# A minibinder against a DUF3783 domain-containing protein

## The starting design and its interface

The starting design was an 89-residue minibinder that laid its third strand alongside a strand of the target and rested its first helix on the neighbouring surface. The target was a DUF3783 domain-containing protein from Clostridiaceae. All structures and outcomes described here were computed predictions, not laboratory measurements.

Target sequence: MDNNSSMLAYGFSDEENEILNSLCSEGSLKFKIIKNTMANMKVKDIVNGLMIEVYDKEMPEEKAILFNNIEDHKLEELIARIRANKNLGCILAVVTKTSKEWTFKELLRELLREREWYKNNSNKRA

Starting binder sequence: NKKVSAFDFLIDRRDDKWYLSLILFTKDGEPLMRFYVERDSEESAKEAFRLALRYVRRFYEKNSFDPERLDRLVIELFRKFEESLKKLQ

Computed backbone of the complex, before any changes:
């Protein structure tokens, strides 16, 4: 039984989280909300159901979805459904063996750097 | 540079599950750190609590927290955790 598949969502409103939760329920995925106060938690600890909040400086105002342990066919379907909803515009990423050892703050920072790098290189190809 | 002045610790057992909550406060009662976990066994609750203590150490070492006071806090938290477990038996 594959009960460790999950979607982690950061930066969404309550209404948006309800939509994401519904998508996860349909796909038999666990849904977890990452609060900005959880920024110092390692991603693997968030996946494992711990909530550790530290009340310090604010995180970037970004929306992100992390996919954990989801098979490729289901993942493609989820991404397509998320992208079909313009209100859910966000950074999408898969949790890897490497990135699960990072804090969420570290991972989000890296994702932002990658988006900026890709944007610059897309201009060069175009 | 906020310092821990107090904590609130709760462990509860309901429907064969273990619930742990820890909150660290400033002197003025503002929360600095909060831990919450739900576990299915006493053993996994102990493990989760030890992990929470590692996060406490890491966070306050980075913020120039007094290491001697931090050690006393961690020891007191562990002692209270053990006492609370005995009362739930």
């Amino acid at each position: 039984m594959d009960n460790n598949s999950s979607m982690l969502a950061y930066g969404f409103s309550d209404e948006e989280n309800e939509i994401l939760n519904s998508l996860c329920s349909e796909g038999s995925l666990k849904f977890k909300i990452i609060k900005n106060t959880m920024a110092n938690m390692k991603v693997k600890d968030i996946v494992n159901g711990l909530m550790i909040e530290v009340y310090d400086k604010e995180m970037p105002e970004e929306k992100a979805i992390l996919f954990n342990n989801i098979e490729d066919h289901k993942l493609e379907e989820l991404i397509a459904r998320i992208r079909a909803n313009k209100n859910l515009g966000c950074i999408l990423a898969v949790v890897t063996k490497t990135s699960k050892e990072w804090t969420f703050k570290e991972l989000l920072r890296e994702l932002l750097r990658e988006r900026e790098w890709y944007k610059n290189n897309s201009n060069k190809r175009a | 540079n906020k310092k821990v002045s107090a904590f609130d610790f709760l462990i509860d057992r309901r429907d064969d599950k273990w619930y742990l909550s820890l909150i660290l406060f400033t002197k003025d009662g503002e929360p600095l750190m909060r831990f919450y976990v739900e576990r299915d066994s006493e053993e996994s609750a102990k493990e989760a609590f030890r992990l929470a203590l590692r996060y406490v150490r890491r966070f306050y070492e980075k913020n120039s927290f007094d290491p001697e006071r931090l050690d006393r806090l961690v020891i007191e938290l562990f002692r209270k955790f053990e006492e609370s477990l005995k009362k739930l038996q």

Backbone hydrogen bonds joined binder Leu32, Arg34 and Tyr36 to target Tyr55, Glu53 and Met51, respectively. Binder Arg34 also formed a salt bridge with target Glu53 and, like binder Pro31, lay against target Tyr55. Further along the binder strand, Phe35 covered target Leu50 and Ile52, Tyr36 leaned on target Met51, and Val37 met target Leu50.

From the binder helix, Leu51 reached target Leu50 and Phe59 reached target Val54. The binder's own Tyr55 sat against target Met41, Asp45 and Ile52, with hydrogen bonds to Asp45 and the backbone of target Lys42. Each mutant was built on the working design, meaning the best so far, and compared with it.

## The pairing strand

The R34M replacement appeared to hurt predicted binding badly and was discarded. Binder Arg34 had supplied a backbone hydrogen bond and a salt bridge to target Glu53, along with packing against target Tyr55. With methionine, the binder could not be placed reliably on the target. Methionine is long and flexible but uncharged, so the missing charge was a plausible cause.

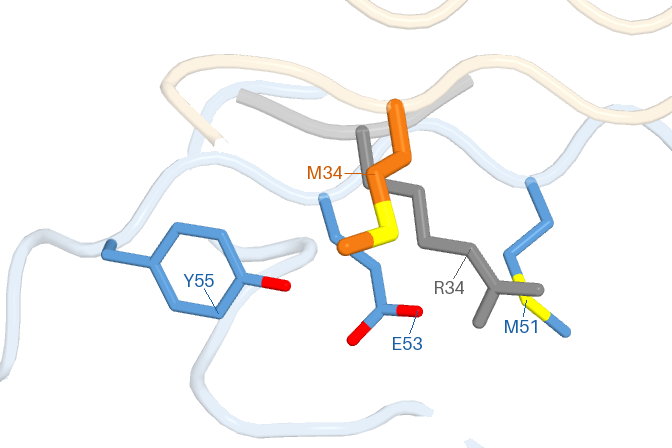
The R34M site, with the old side chain in gray, the new one in orange, and target Met51, Glu53 and Tyr55 in blue. Here and below, any dashes link polar atoms that lie close in one sampled model; the discussion ignores those that don't recur across predictions.

With R39F in place, the target was predicted to be engaged far less well than by the working design. Binder Arg39, further along the third strand, had only grazed target Asn48, Gly49 and Leu50, yet the phenylalanine mutant had no dependable bound arrangement. Such light contacts did not explain so large a loss. Arginine was retained.

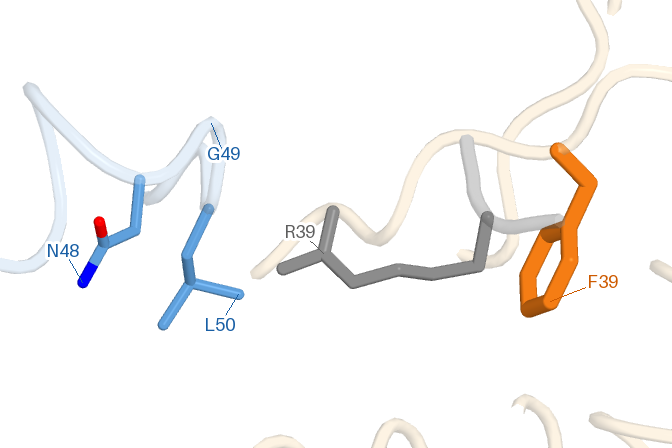
The R39F replacement beside target Asn48, Gly49 and Leu50.

In the R39L mutant, interaction with the target was expected to be strongly disfavoured. The glancing contacts with target Asn48, Gly49 and Leu50 again gave way to an uncertain placement, and binder Arg39 stayed. Since an aromatic and an aliphatic residue had both fared poorly, the position probably depended on arginine's charge, reach or capacity for hydrogen bonding.

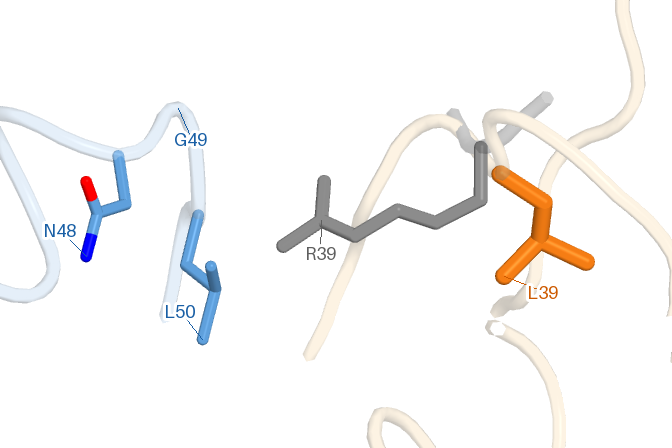
The R39L replacement beside target Asn48, Gly49 and Leu50.

With V37M, the binder roughly matched the working design in predicted binding. Valine had rested against target Leu50, whereas the longer methionine only brushed it. Loosening this contact had no evident cost, which suggested that it contributed little overall. The replacement was not kept.

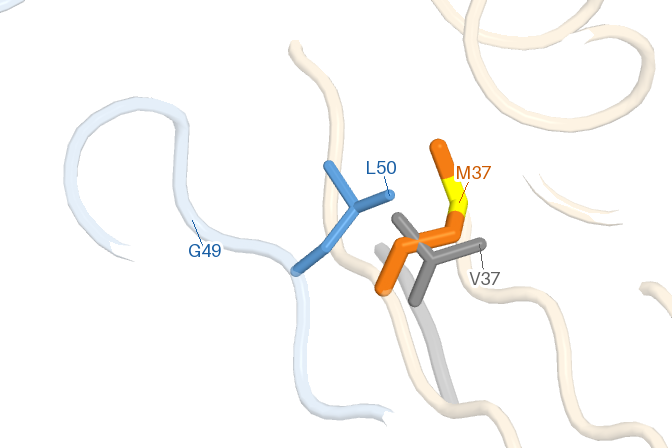
The V37M replacement near target Gly49 and Leu50.

For V37G, the prediction signalled a possible gain in affinity, and this mutant became the working design. Glycine kept little of valine's contact with target Leu50, and binder Leu32 lost its backbone hydrogen bond to target Tyr55. However, binder Arg39 now settled against Leu50. Glycine is usually costly in a strand, but here the extra room or flexibility may have let the nearby arginine approach the target.

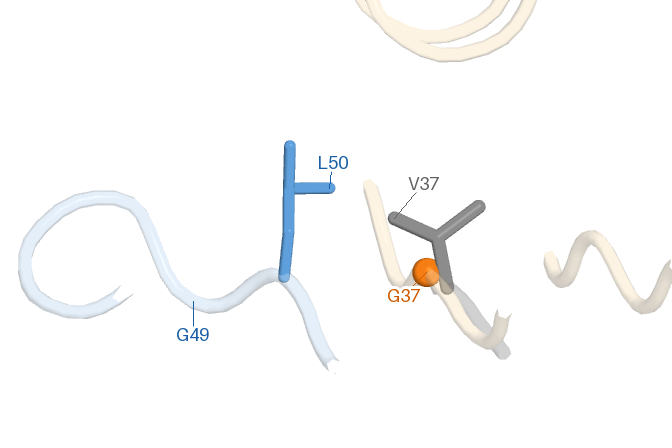
The V37G replacement near target Gly49 and Leu50.

The L32V replacement seemed to do little to modelled binding and was not adopted. Like leucine in the working design, valine only skimmed target Glu53, Val54 and Tyr55, so shortening the side chain gave up little. A new hydrogen bond from binder Lys2 to the backbone of target Tyr55 brought no clear benefit.

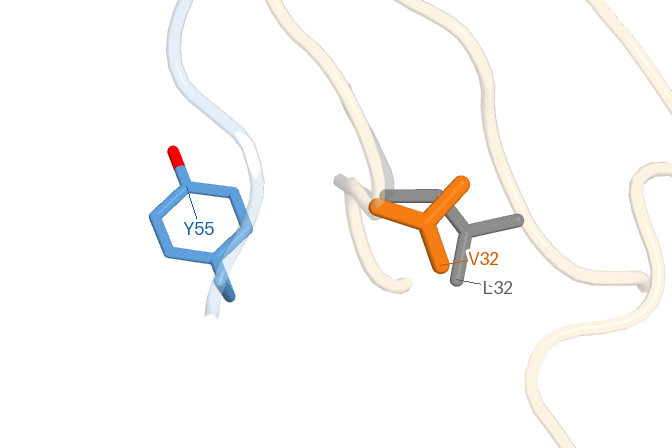
The L32V replacement beside target Tyr55.

## The helix and the target loop at Asn40

With A52M+K62E in place, the target was predicted to be engaged better than by the working design, and both helix replacements were carried forward. Binder position 52 made no lasting target contact as either alanine or methionine. Binder Lys62 had scarcely reached target Asn40, whereas Glu62 formed a hydrogen bond with it, consistent with a carboxylate's strength as an acceptor. The backbone bond between binder Leu32 and target Tyr55 also returned. Glu62 offered the more visible explanation, but neither replacement was tested alone, so the gain belonged to the pair.

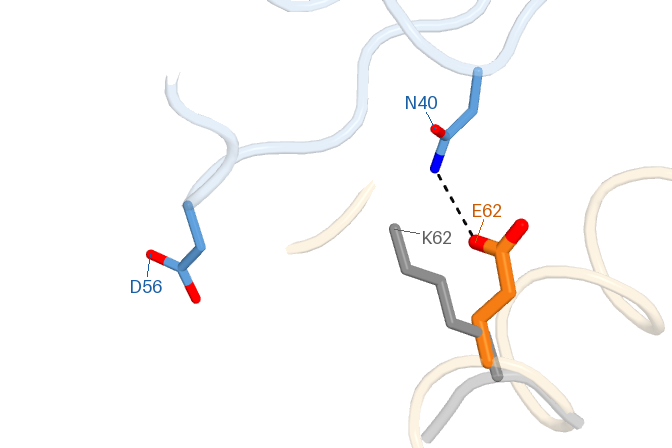
The K62E replacement with target Asn40 and Asp56.

## The strand and the flanking contacts

In the G37S mutant, interaction was computed to be strongly disfavoured, so glycine remained. Serine touched target Leu50 as lightly as glycine had, but binder Arg39 lost both its packing against Leu50 and a hydrogen bond it had by then acquired to the backbone of target Asn48. A new salt bridge between binder Glu62 and target Lys57 did not compensate. Of the four residues tried at binder position 37, only glycine was accompanied by close Arg39 packing, suggesting that even a small side chain disturbed that arrangement.

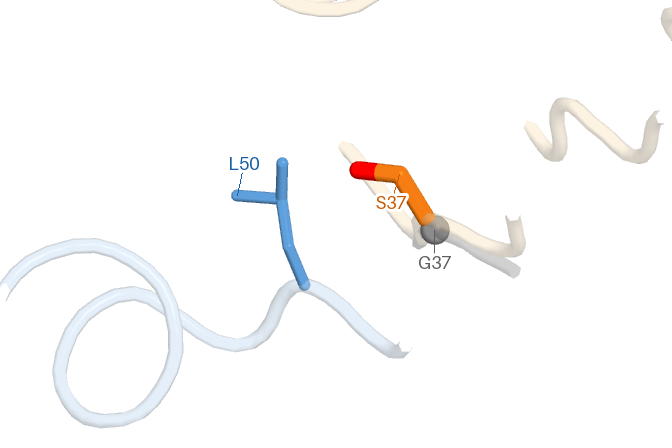
The G37S replacement beside target Leu50.

With P31E, the binder fell far below the working design in predicted binding. Binder Pro31, in the loop before the third strand, had lain against target Tyr55, which glutamate hardly touched. Proline offers a nonpolar surface well suited to an aromatic ring, and a carboxylate was probably a poor substitute. Proline was kept.

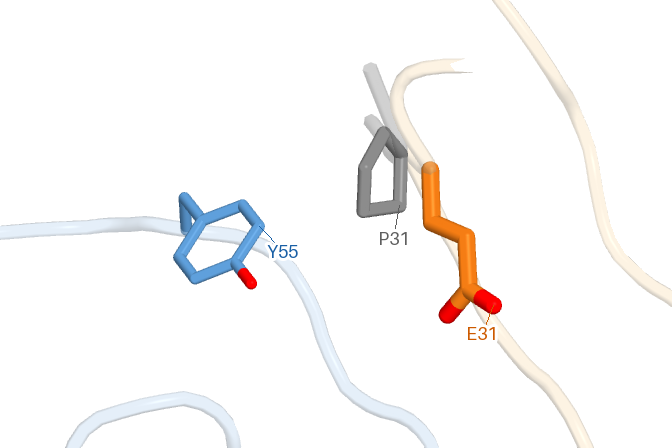
The P31E replacement beside target Tyr55.

For R39Q+E62L, the prediction signalled a possible large loss of affinity, and the pair was discarded. Binder Arg39 had bonded to the backbone of target Asn48 and rested on target Leu50, while binder Glu62 had bonded to target Asn40. The mutant yielded no trustworthy complex. Glutamine is shorter than arginine and neutral, and leucine's side chain cannot form hydrogen bonds, so either or both could have been responsible.

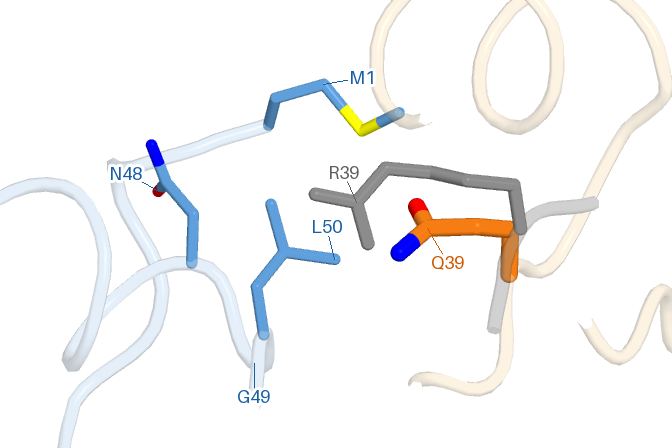
The R39Q replacement with target Met1, Asn48, Gly49 and Leu50.

## Around target Leu50 and Met51, and the binder's second strand

The L51I replacement appeared to help predicted binding and entered the working design. At this binder helix position, both leucine and isoleucine packed against target Leu50, so the contacts did not account for the gain. Isoleucine branches closer to the backbone and may have presented a better-fitting hydrophobic surface of the same size.

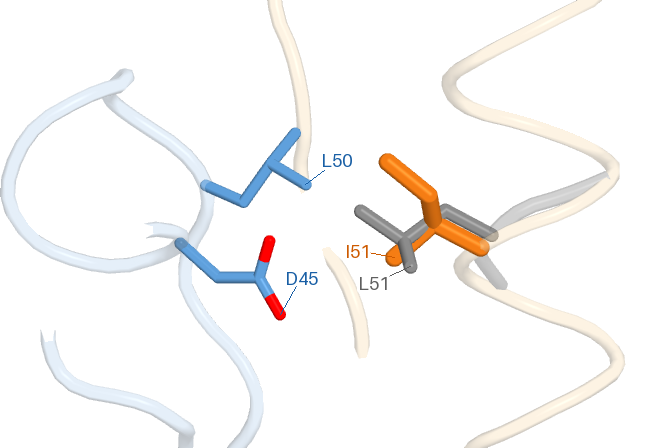
The L51I replacement near target Asp45 and Leu50.

With Y36Q in place, the target was predicted to be engaged about as well as by the working design, which stayed unchanged. Binder Tyr36 was by now no longer packed against target Met51, and its remaining link was their backbone hydrogen bond. Glutamine preserved that bond, which suggested that the ring was dispensable.

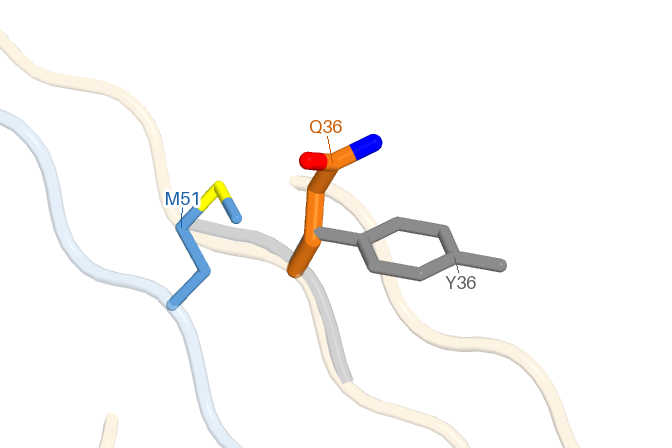
The Y36Q replacement beside target Met51.

In the S21V mutant, interaction was expected to be essentially unaffected. Neither serine nor valine at this position in the binder's second strand made persistent contact with the target. Binder Tyr36 regained its packing against target Met51 without evident advantage, and serine was retained.

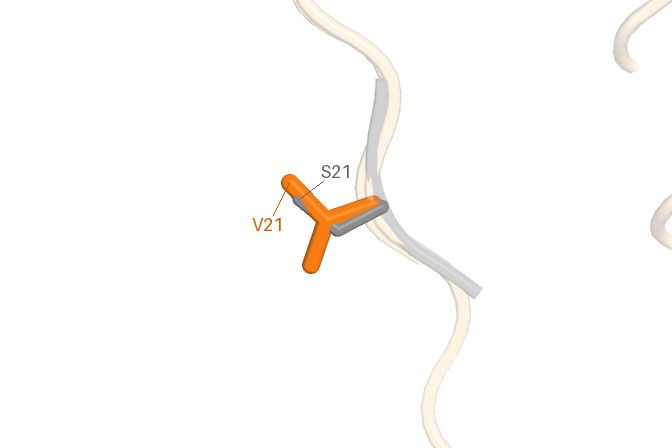
The S21V replacement, with no target residue near enough to be drawn.

With Y36G, the binder was predicted to perform about as well as the working design. Even without a side chain, binder position 36 held its backbone hydrogen bond to target Met51. The similar results for tyrosine, glutamine and glycine implied that this position served the interface mainly through its backbone. Tyrosine stayed.

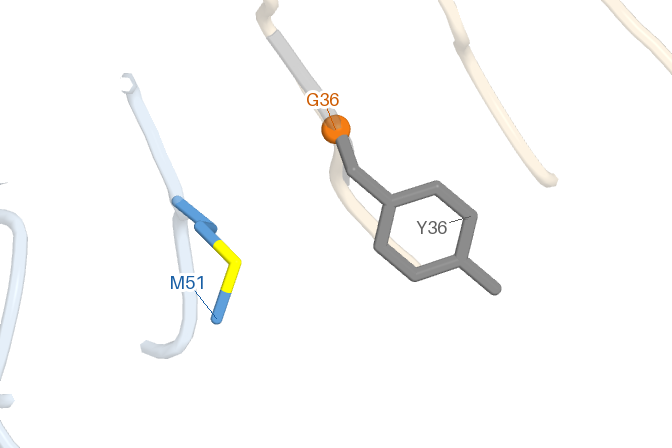
The Y36G replacement beside target Met51.

## Loop and helix positions facing target Tyr55 and Leu50

For P31K, the prediction suggested little change in affinity, and the replacement was not taken forward. Lysine lay against target Tyr55 as proline had, and binder Arg34 recovered its salt bridge to target Glu53, which had lapsed in the working design. Lysine's long hydrocarbon stem can rest on an aromatic ring. Taken with the glutamate result, this suggested that covering target Tyr55 mattered more than proline's rigidity, although charge may also have contributed.

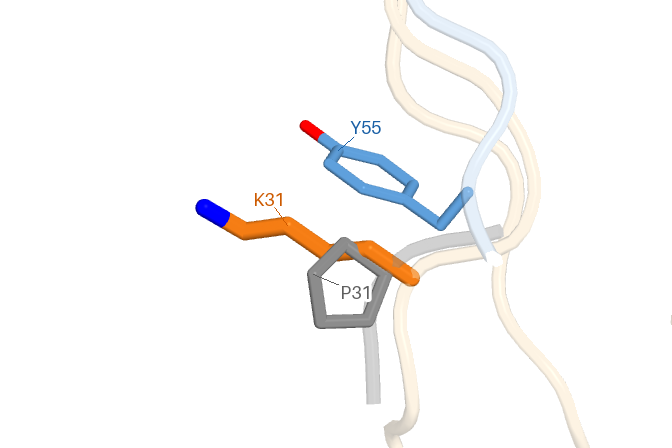
The P31K replacement beside target Tyr55.

The A48K replacement seemed to hurt modelled binding severely and was rejected. Binder Ala48, in the helix, had made only faint contact with target Leu50. Lysine packed against Leu50, and binder Tyr36 against target Met51, but binder Arg39 lost its own hold on Leu50. Lysine may have crowded or repelled the arginine, trading a valuable contact for less useful ones.

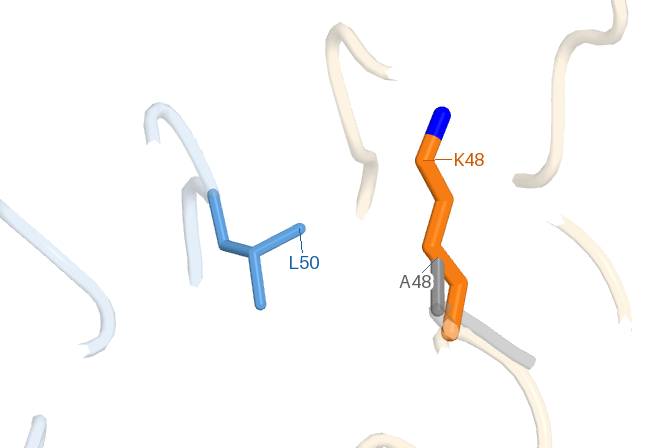
The A48K replacement beside target Leu50.

## The whole interface

The best design carried V37G+L51I+A52M+K62E. It was predicted to bind far better than the starting design, and its interface was modelled with confidence.

Final binder sequence: NKKVSAFDFLIDRRDDKWYLSLILFTKDGEPLMRFYGERDSEESAKEAFRIMLRYVRRFYEENSFDPERLDRLVIELFRKFEESLKKLQ

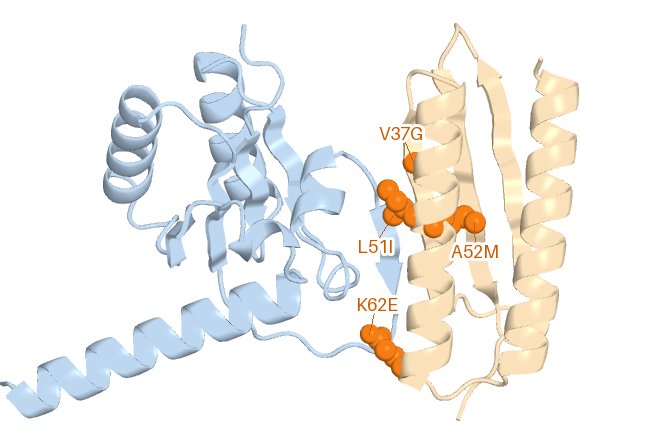
The final complex, with the target in pale blue, the binder in pale orange, and the side chains that differ from the start as orange spheres.

The predictions favoured a binder strand that paired through the backbones of Leu32, Arg34 and Tyr36 with target Tyr55, Glu53 and Met51. Beside it, binder Phe35 covered target Leu50 and Ile52, binder Phe59 covered target Val54, and binder Tyr55 combined packing and hydrogen bonds around target Met41, Lys42, Asp45 and Ile52. These three aromatic residues were never replaced, so their importance was inferred from contacts alone.

Around target Leu50, the preferred binder had glycine at 37, isoleucine at 51, a small alanine at 48, and an arginine at 39 free to lie on Leu50 and bond to the backbone of target Asn48. Elsewhere on the binder, the predictions favoured arginine at 34, proline or lysine at 31 to cover target Tyr55, and Glu62 facing target Asn40, introduced together with Met52. Binder positions 21, 32 and 36 tolerated the replacements tried. The predictions argued against glutamate at 31, methionine at 34 and hydrophobic residues at 39, and against neighbours such as Ser37 or Lys48 that came at the cost of binder Arg39's packing against target Leu50.